# Side-chain changes in a minibinder against bacterial HU-1

A proline sat partway along an exposed strand of the target, the bacterial DNA-binding protein HU-1, with its ring beside a patch of phenylalanines. An 89-residue minibinder covered this site in the starting model.

Target sequence: MNKNELIANVAEAADISKADATKAVDAVFSSISGALSKGDEVRLVGFGTFSIAHRAASQGRNPRTGEPIAIAASKQPKFKAGKQLKDAVN

Starting binder: PSEEELRPRPHRISARVRGKPTVDEVRQVLRDAGVGETATVRQVGDEVVLSFITRPMPEGAAIVLIVRIMFALMFDGGLELDFELQALQ

This is the structural model for those sequences.
């Protein structure tokens, strides 16, 4: 299912226009993204959890040679399904 | 947002997908998201692994793109999705 298919399903299920469903779906994506950008979790009971970890830039060592290696900073967005969703998917 | 986060840059995005999505389904999700041309997708054990590089964009836009891909993968039965986002140059 892609974004356009989701929008059509929301419009039909909620009995609203496709334009209004588009605004609603976009707002959901933006709200989750905004929360993740602040380092917050988004926990949806009965569905799952969106989270983000931050790995700071650092220096590690090559375990074979002992030489320093640069480890770039990264962000690690994650989703993990809750039990109810896992059971529904089987 | 910081000035660095607002500066448009290409981002490397990679992920490990556990659940029911197949390689072909993940490729389709990436095509629908507009990043299929440069994407690599392969099966590694019980995970599907993907990687692509975005056009220049602010970090916030890259996170929105990741969230859209997460939802698409969840609808294909993705149960655990572990992304990595790294700004390039």
């Amino acid at each position: 299912m892609n974004k356009n298919e989701l929008i059509a399903n929301v419009a039909e299920a909620a009995d609203i226009s496709k334009a209004d469903a588009t605004k609603a779906v976009d707002a959901v994506f933006s709200s989750i993204s905004g929360a993740l950008s602040k380092g917050d979790e988004v926990r949806l009971v009965g569905f799952g959890t969106f989270s983000i970890a931050h790995r700071a830039a650092s220096q590690g060592r090559n375990p074979r040679t002992g030489e320093p290696i640069a480890i770039a900073a990264s962000k690690q967005p994650k989703f993990k399904a809750g039990k109810q969703l896992k059971d529904a998917v089987n | 947002p910081s000035e660095e986060e607002l500066r448009p840059r290409p981002h490397r995005i990679s992920a490990r997908v556990r659940g029911k999505p197949t390689v072909d389904e993940v490729r389709q999700v990436l095509r629908d998201a507009g990043v299929g041309e440069t994407a690599t997708v392969r099966q590694v054990g019980d995970e599907v692994v993907l990687s692509f590089i975005t056009r220049p964009m602010p970090e916030g836009a890259a996170i929105v793109l990741i969230v859209r891909i997460m939802f698409a993968l969840m609808f294909d039965g993705g149960l655990e999705l572990d992304f990595e986002l790294q700004a390039l140059q």

All structures and binding effects described here were computed, and none has been tested by experiment.

The binder's second helix lay across target F29, I32, F47 and F50. Its fourth strand made backbone hydrogen bonds with target K75, F79, A81 and that proline, P77. Each mutant was built on the template, meaning the best design so far, and compared with it. Every change was in the binder.

## 1. D82E

Binder D82, on the fourth strand, only grazed target P77 and K78. For its change to glutamate, the predicted binding verdict was neutral, and the template stayed. E82 remained just as peripheral, so the extra methylene apparently brought the charge no useful partner.

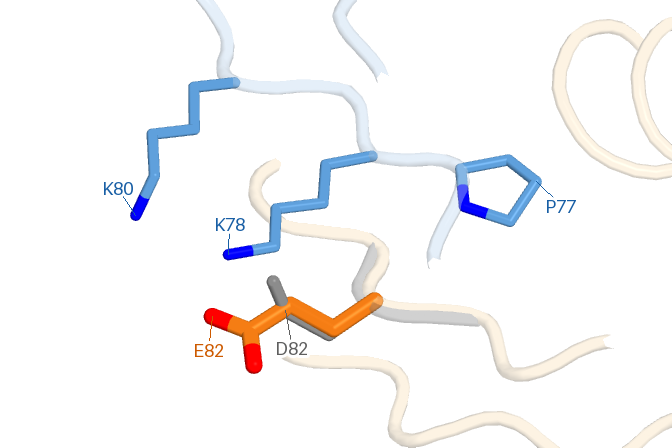
D82E near target P77, K78 and K80, with the old side chain gray, the new one orange and target residues blue. These views use one predicted model apiece and draw its polar contacts as dashes; a bond that most other predictions lack is treated as absent in the text.

## 2. F71Y

Binder F71, on the second helix, rested against target F29, I32 and F50. With tyrosine here, the predicted effect was weaker binding, and the change was dropped. Y71 touched target L6 and F29 but left I32 and F50. Burying a hydroxyl among nonpolar groups is costly, which may have displaced the ring.

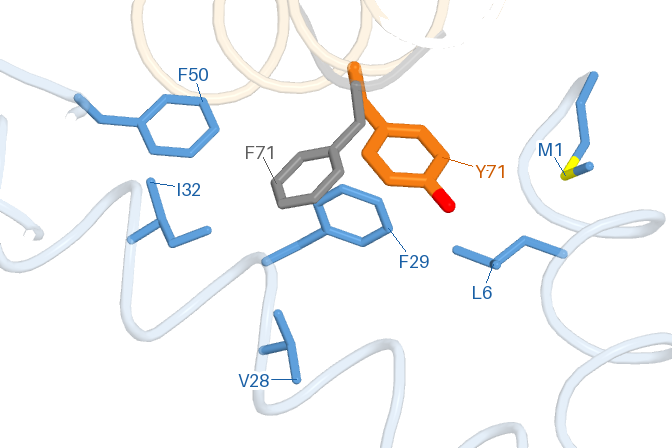
F71Y among target L6, F29, I32 and F50.

## 3. F83T

Binder F83 met target P77 through both a backbone hydrogen bond and side-chain packing. The threonine mutant was expected to bind far more weakly than the template and was set aside. It could not be placed reliably on the target. Threonine suits strands, but it was probably too small to replace an aromatic face against the proline.

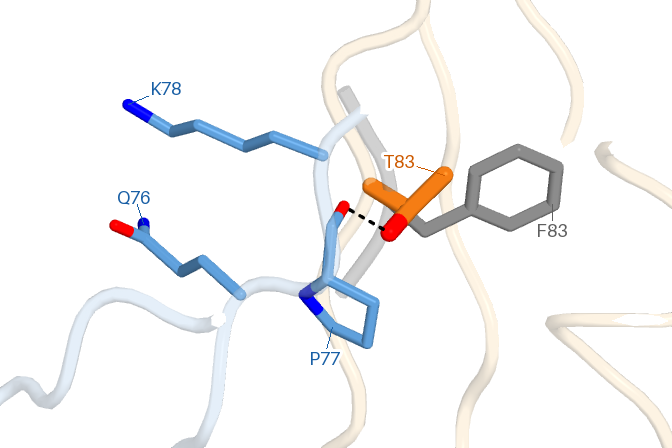
F83T beside target Q76, P77 and K78.

## 4. V67Y

Binder V67, midway along the second helix, nestled among target F29, I32 and S33. With tyrosine there, modeled binding worsened sharply, so valine stayed. Y67 exchanged those neighbors for target L36, and binder I63 lost contact with target S37. The large ring probably could not fit the space that valine had filled.

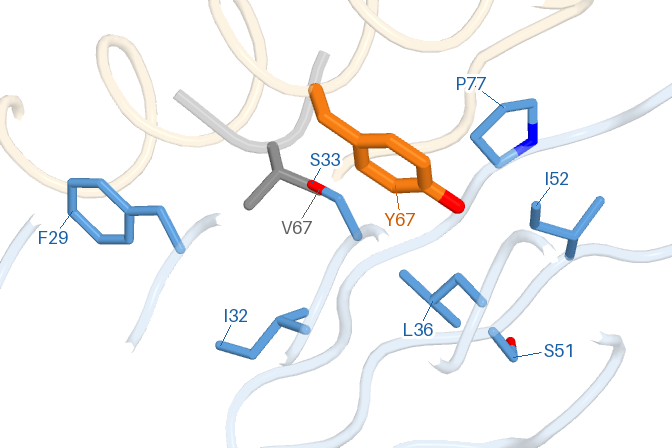
V67Y with target F29, I32, S33 and L36.

## 5. E59W

Binder E59, early in the second helix, lay against target K75 and formed a salt bridge with it. With tryptophan in its place, predicted affinity fell far below the template's, and the change was discarded. W59 touched target K75 and S37, while the salt bridge and binder I63's contact with S37 disappeared. Crowding by the bulky indole may have mattered more than either loss.

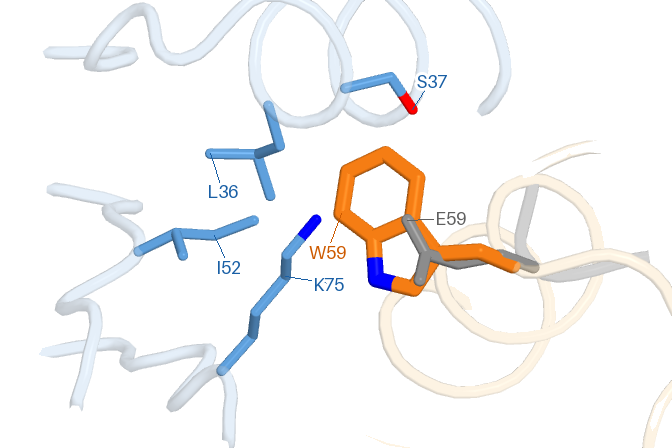
E59W near target L36, S37, I52 and K75.

## 6. L85Y

Binder L85, late in the fourth strand, shared a backbone hydrogen bond with target K75. Its tyrosine mutant behaved in the model as the template's equal and was not adopted. Y85 kept the bond and leaned on target K75 and P77. Binder E84 gained contact with target Q76, but binder E59 stopped packing against K75, so gains and losses may have canceled.

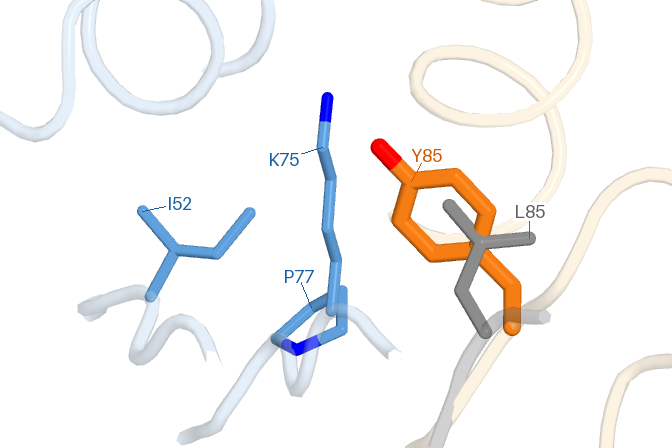
L85Y beside target I52, K75 and P77.

## 7. V64Y

Binder V64, on the second helix, touched only target S33. For tyrosine at this position, the computed verdict was strongly favorable, and the mutant became the template. Y64 kept S33, extended over target F29 and S30, and hydrogen-bonded to target K3. There seemed to be room here for both parts of tyrosine: the ring covered surface beyond valine's reach, and the hydroxyl could find a polar partner.

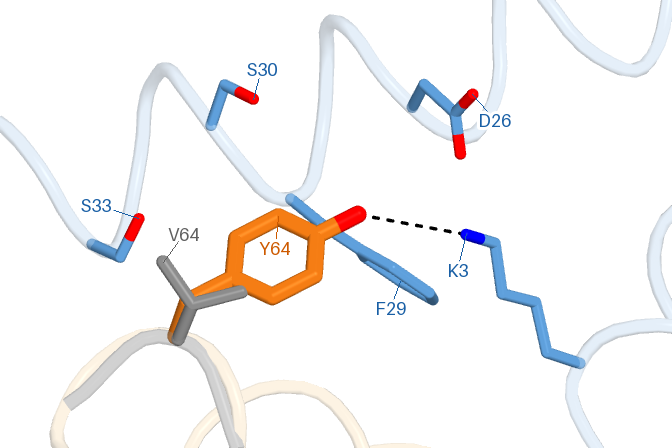
V64Y with target K3, F29, S30 and S33.

## 8. F71R

On the template now carrying Y64, arginine replaced binder F71 amid target F29, I32 and F50. The predicted effect was much weaker binding, so phenylalanine remained. No dependable bound arrangement emerged. Presumably the nonpolar cluster could not compensate for taking a charged group out of water.

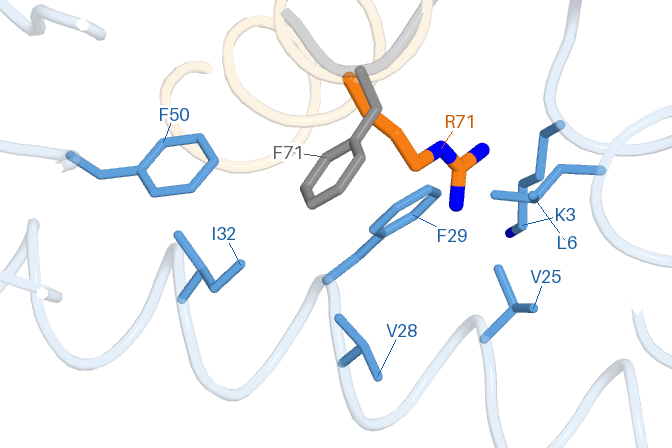
F71R, laid onto the earlier design's pose, among target L6, F29, I32 and F50.

## 9. Q86R

Binder Q86, toward the end of the fourth strand, skimmed target A72, A73 and S74. The arginine mutant was expected to bind about as tightly as the template and was not kept. R86 settled against target A72, but a small contact at the rim probably offered little return for restraining a long, flexible side chain.

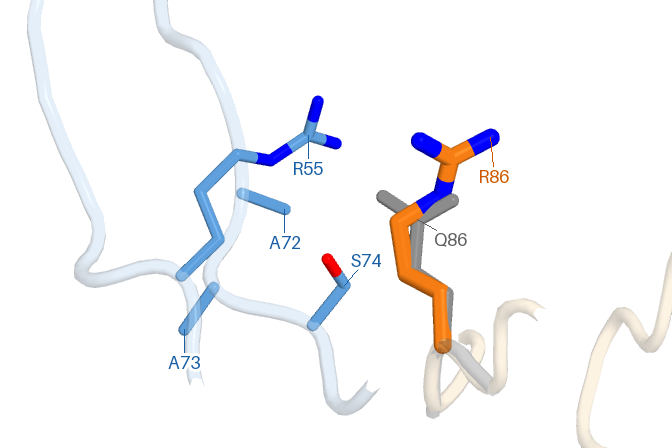
Q86R near target R55, A72, A73 and S74.

## 10. L81Q

Binder L81 lay against target F79 and paired with its backbone. With glutamine there, predicted binding held, leaving the template unchanged. Q81 preserved both interactions, and binder E80 gained a salt bridge to target K86. Backbone pairing does not require leucine, and glutamine's methylenes may have supplied enough packing.

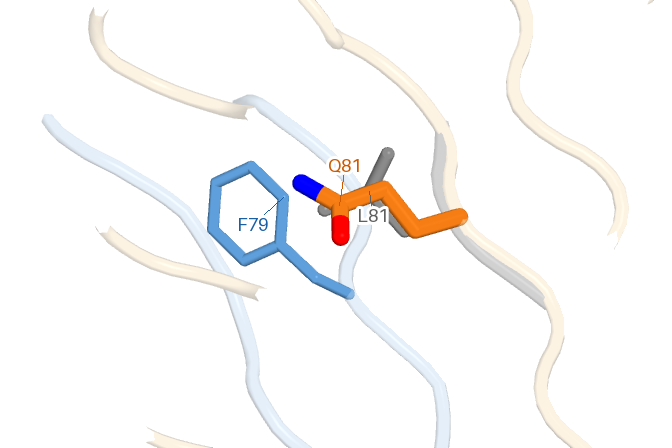
L81Q beside target F79.

## 11. F71W

Tryptophan enlarged the ring of binder F71, which contacted target F29, I32 and F50. The mutant was modeled as a poorer binder and was dropped. Like tyrosine, W71 touched target L6 and F29 while giving up I32 and F50. Binder K20 also lost its packing against target V89, as did binder F75 against L6. The pocket appeared to suit a nonpolar ring no larger than phenylalanine's.

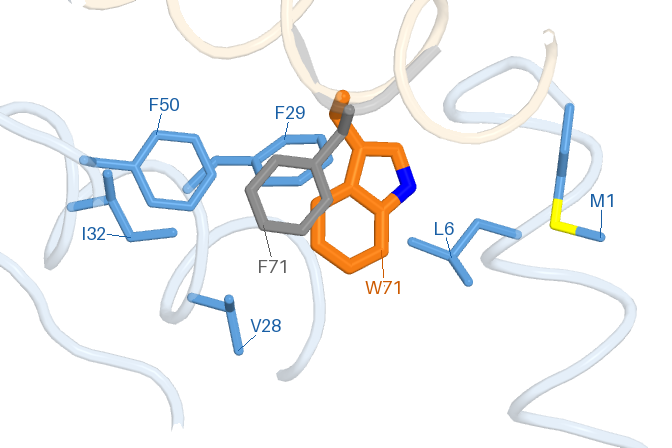
F71W among target L6, F29, I32 and F50.

## 12. F83M

Methionine replaced binder F83, the strand residue that covered target P77 and bonded to its backbone. The predicted verdict was strongly unfavorable, and F83 stayed.

M83 kept both interactions, and others appeared: binder F71 reached target F47, binder L85 packed against target K75, and binder D82 formed a salt bridge with target K78. The contacts therefore did not explain the loss. Together with F83T, the result suggested that a flat, rigid ring against proline offered something that threonine and methionine lacked.

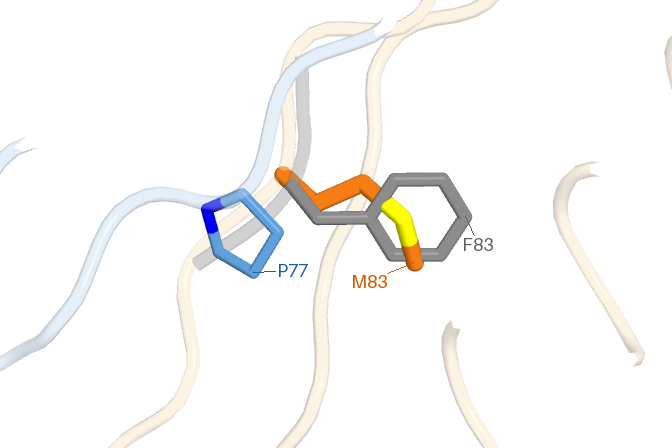
F83M beside target P77.

## 13. M74I

Binder M74, late in the second helix, sat among target F47, F50 and F79. With isoleucine there, the predicted effect was stronger binding, and this change joined Y64 in the template. I74 kept the same aromatic partners, while binder F71 gained contact with target F47. The compact, branched side chain may have lost less freedom on binding and let its neighbor settle closer.

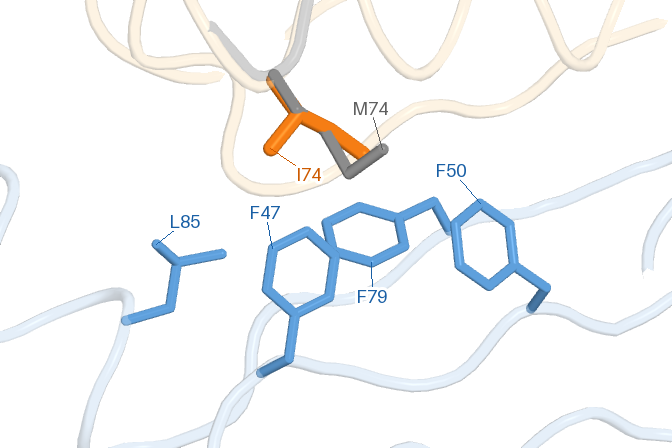
M74I among target F47, F50, F79 and L85.

## 14. E80D

Binder E80, on the fourth strand, rested against target K80. Shortened to aspartate, it gave a mutant expected to bind about as tightly as the template, which was retained. D80 lost that packing and only brushed target F79, suggesting that the lysine contact had contributed little.

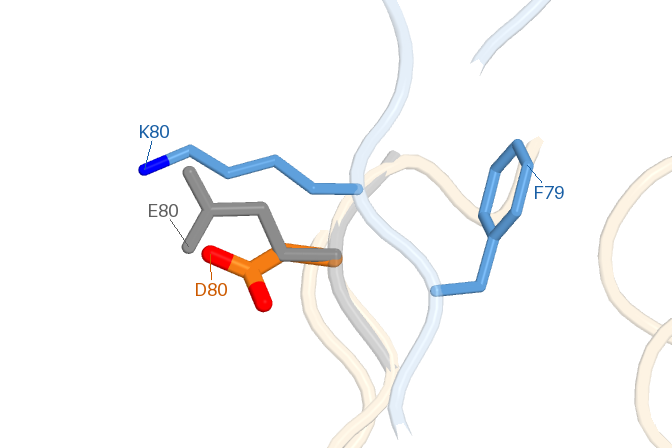
E80D near target F79 and K80.

## 15. E59A

Alanine removed the carboxylate through which binder E59 formed a salt bridge with target K75. Computed binding held steady, and the template kept glutamate. A59 scarcely reached K75, so the bridge seemed dispensable, perhaps because binder E5 also paired with that lysine in the template. This supported bulk as the trouble with E59W.

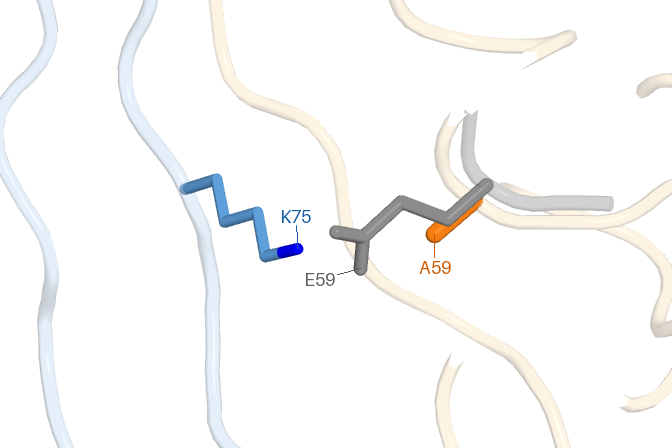
E59A beside target K75.

## 16. I63V

Binder I63, on the second helix, lay against target S33 and S37. With valine, predicted affinity was neither appreciably raised nor lowered, and isoleucine stayed. V63 kept S33 but fell short of S37. The S37 contact thus looked expendable, making its loss an unlikely explanation for V67Y or E59W.

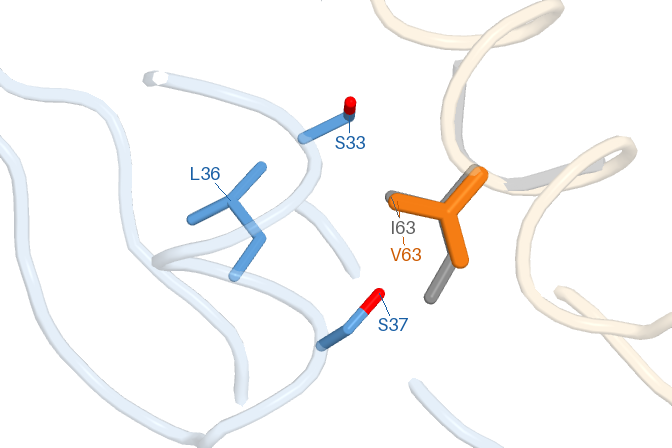
I63V with target S33, L36 and S37.

## 17. D82E

Glutamate again replaced binder D82, still at the fringe of target P77 and K78, this time alongside Y64 and I74. The mutant was modeled as equivalent to the template and was not carried forward. E82 hardly engaged either residue, so the helix changes had apparently opened no opportunity here.

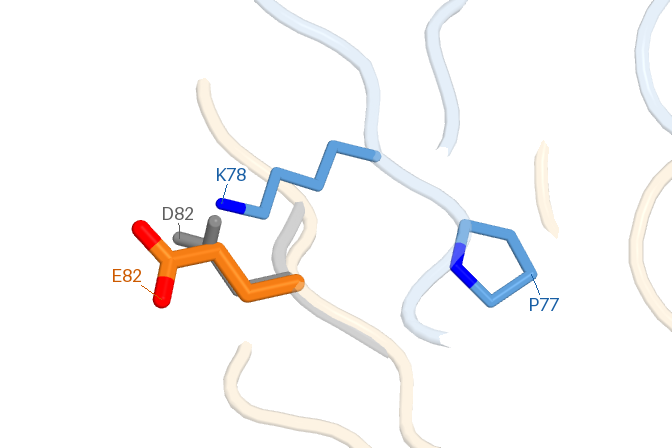
D82E near target P77 and K78.

## 18. A72Y

Binder A72, on the second helix, made only glancing contact with target M1. For tyrosine, the predicted verdict was neutral, and alanine remained. Y72 lay against target N2 and K3 and hydrogen-bonded to the K3 backbone, but binder D32 lost its hydrogen bond to N2. The new interactions may simply have replaced an existing one.

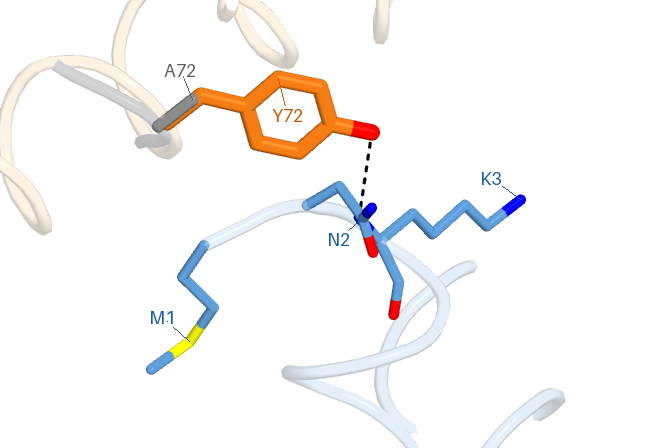
A72Y beside target M1, N2 and K3.

## 19. I63T

Threonine replaced binder I63, the helix residue facing target S33 and S37. The computed effect was far weaker binding, and the change was rejected. The mutant's placement was too uncertain to read contacts from. Since similarly sized valine had been tolerated, the polar hydroxyl was the likelier problem, perhaps disturbing local packing or the helix itself.

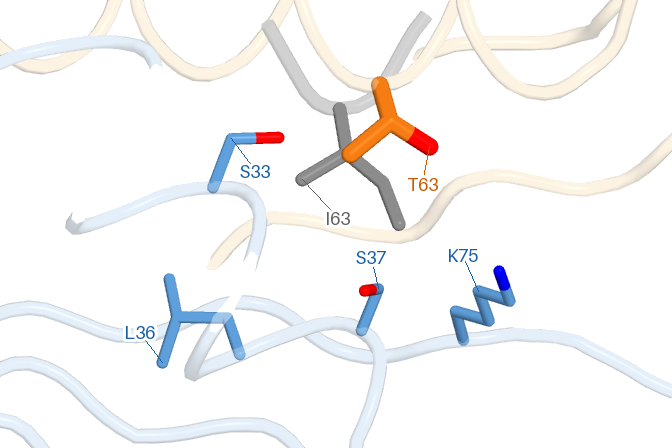
I63T with target S33, L36, S37 and K75.

## The best design and what the target favored

The best design carried V64Y and M74I and was predicted to bind far better than the start, with a confidently modeled interface.

Final binder: PSEEELRPRPHRISARVRGKPTVDEVRQVLRDAGVGETATVRQVGDEVVLSFITRPMPEGAAIYLIVRIMFALIFDGGLELDFELQALQ

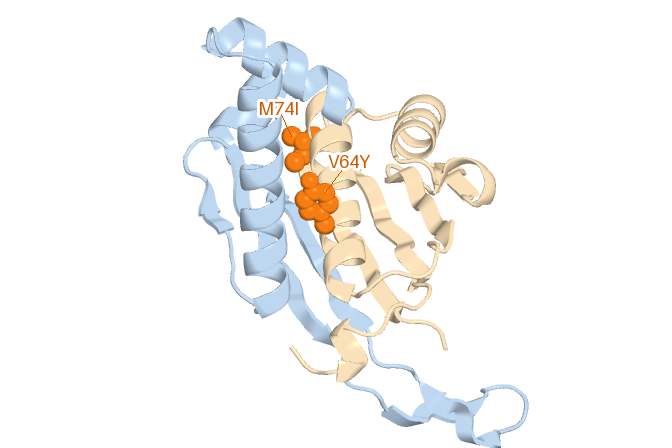
The final complex, with the target pale blue, the binder pale orange and the side chains changed by V64Y and M74I as orange spheres.

On the binder's second helix, the predictions favored closely fitted nonpolar side chains: isoleucine or valine at 63, compact valine at 67, phenylalanine at 71, and isoleucine at 74 against target F47, F50 and F79. They rewarded added bulk at 64, where tyrosine covered target F29, S30 and S33 and reached K3.

Along the fourth strand, they favored a paired backbone with phenylalanine at 83 against target P77. Binder positions 80, 81, 82, 85 and 86 tolerated the changes tried, though extra contacts there brought no predicted gain.

The predictions argued against large aromatics at binder positions 59 and 67, a polar side chain at 63, a hydroxyl, charge or larger ring at 71, and removal of the ring at 83.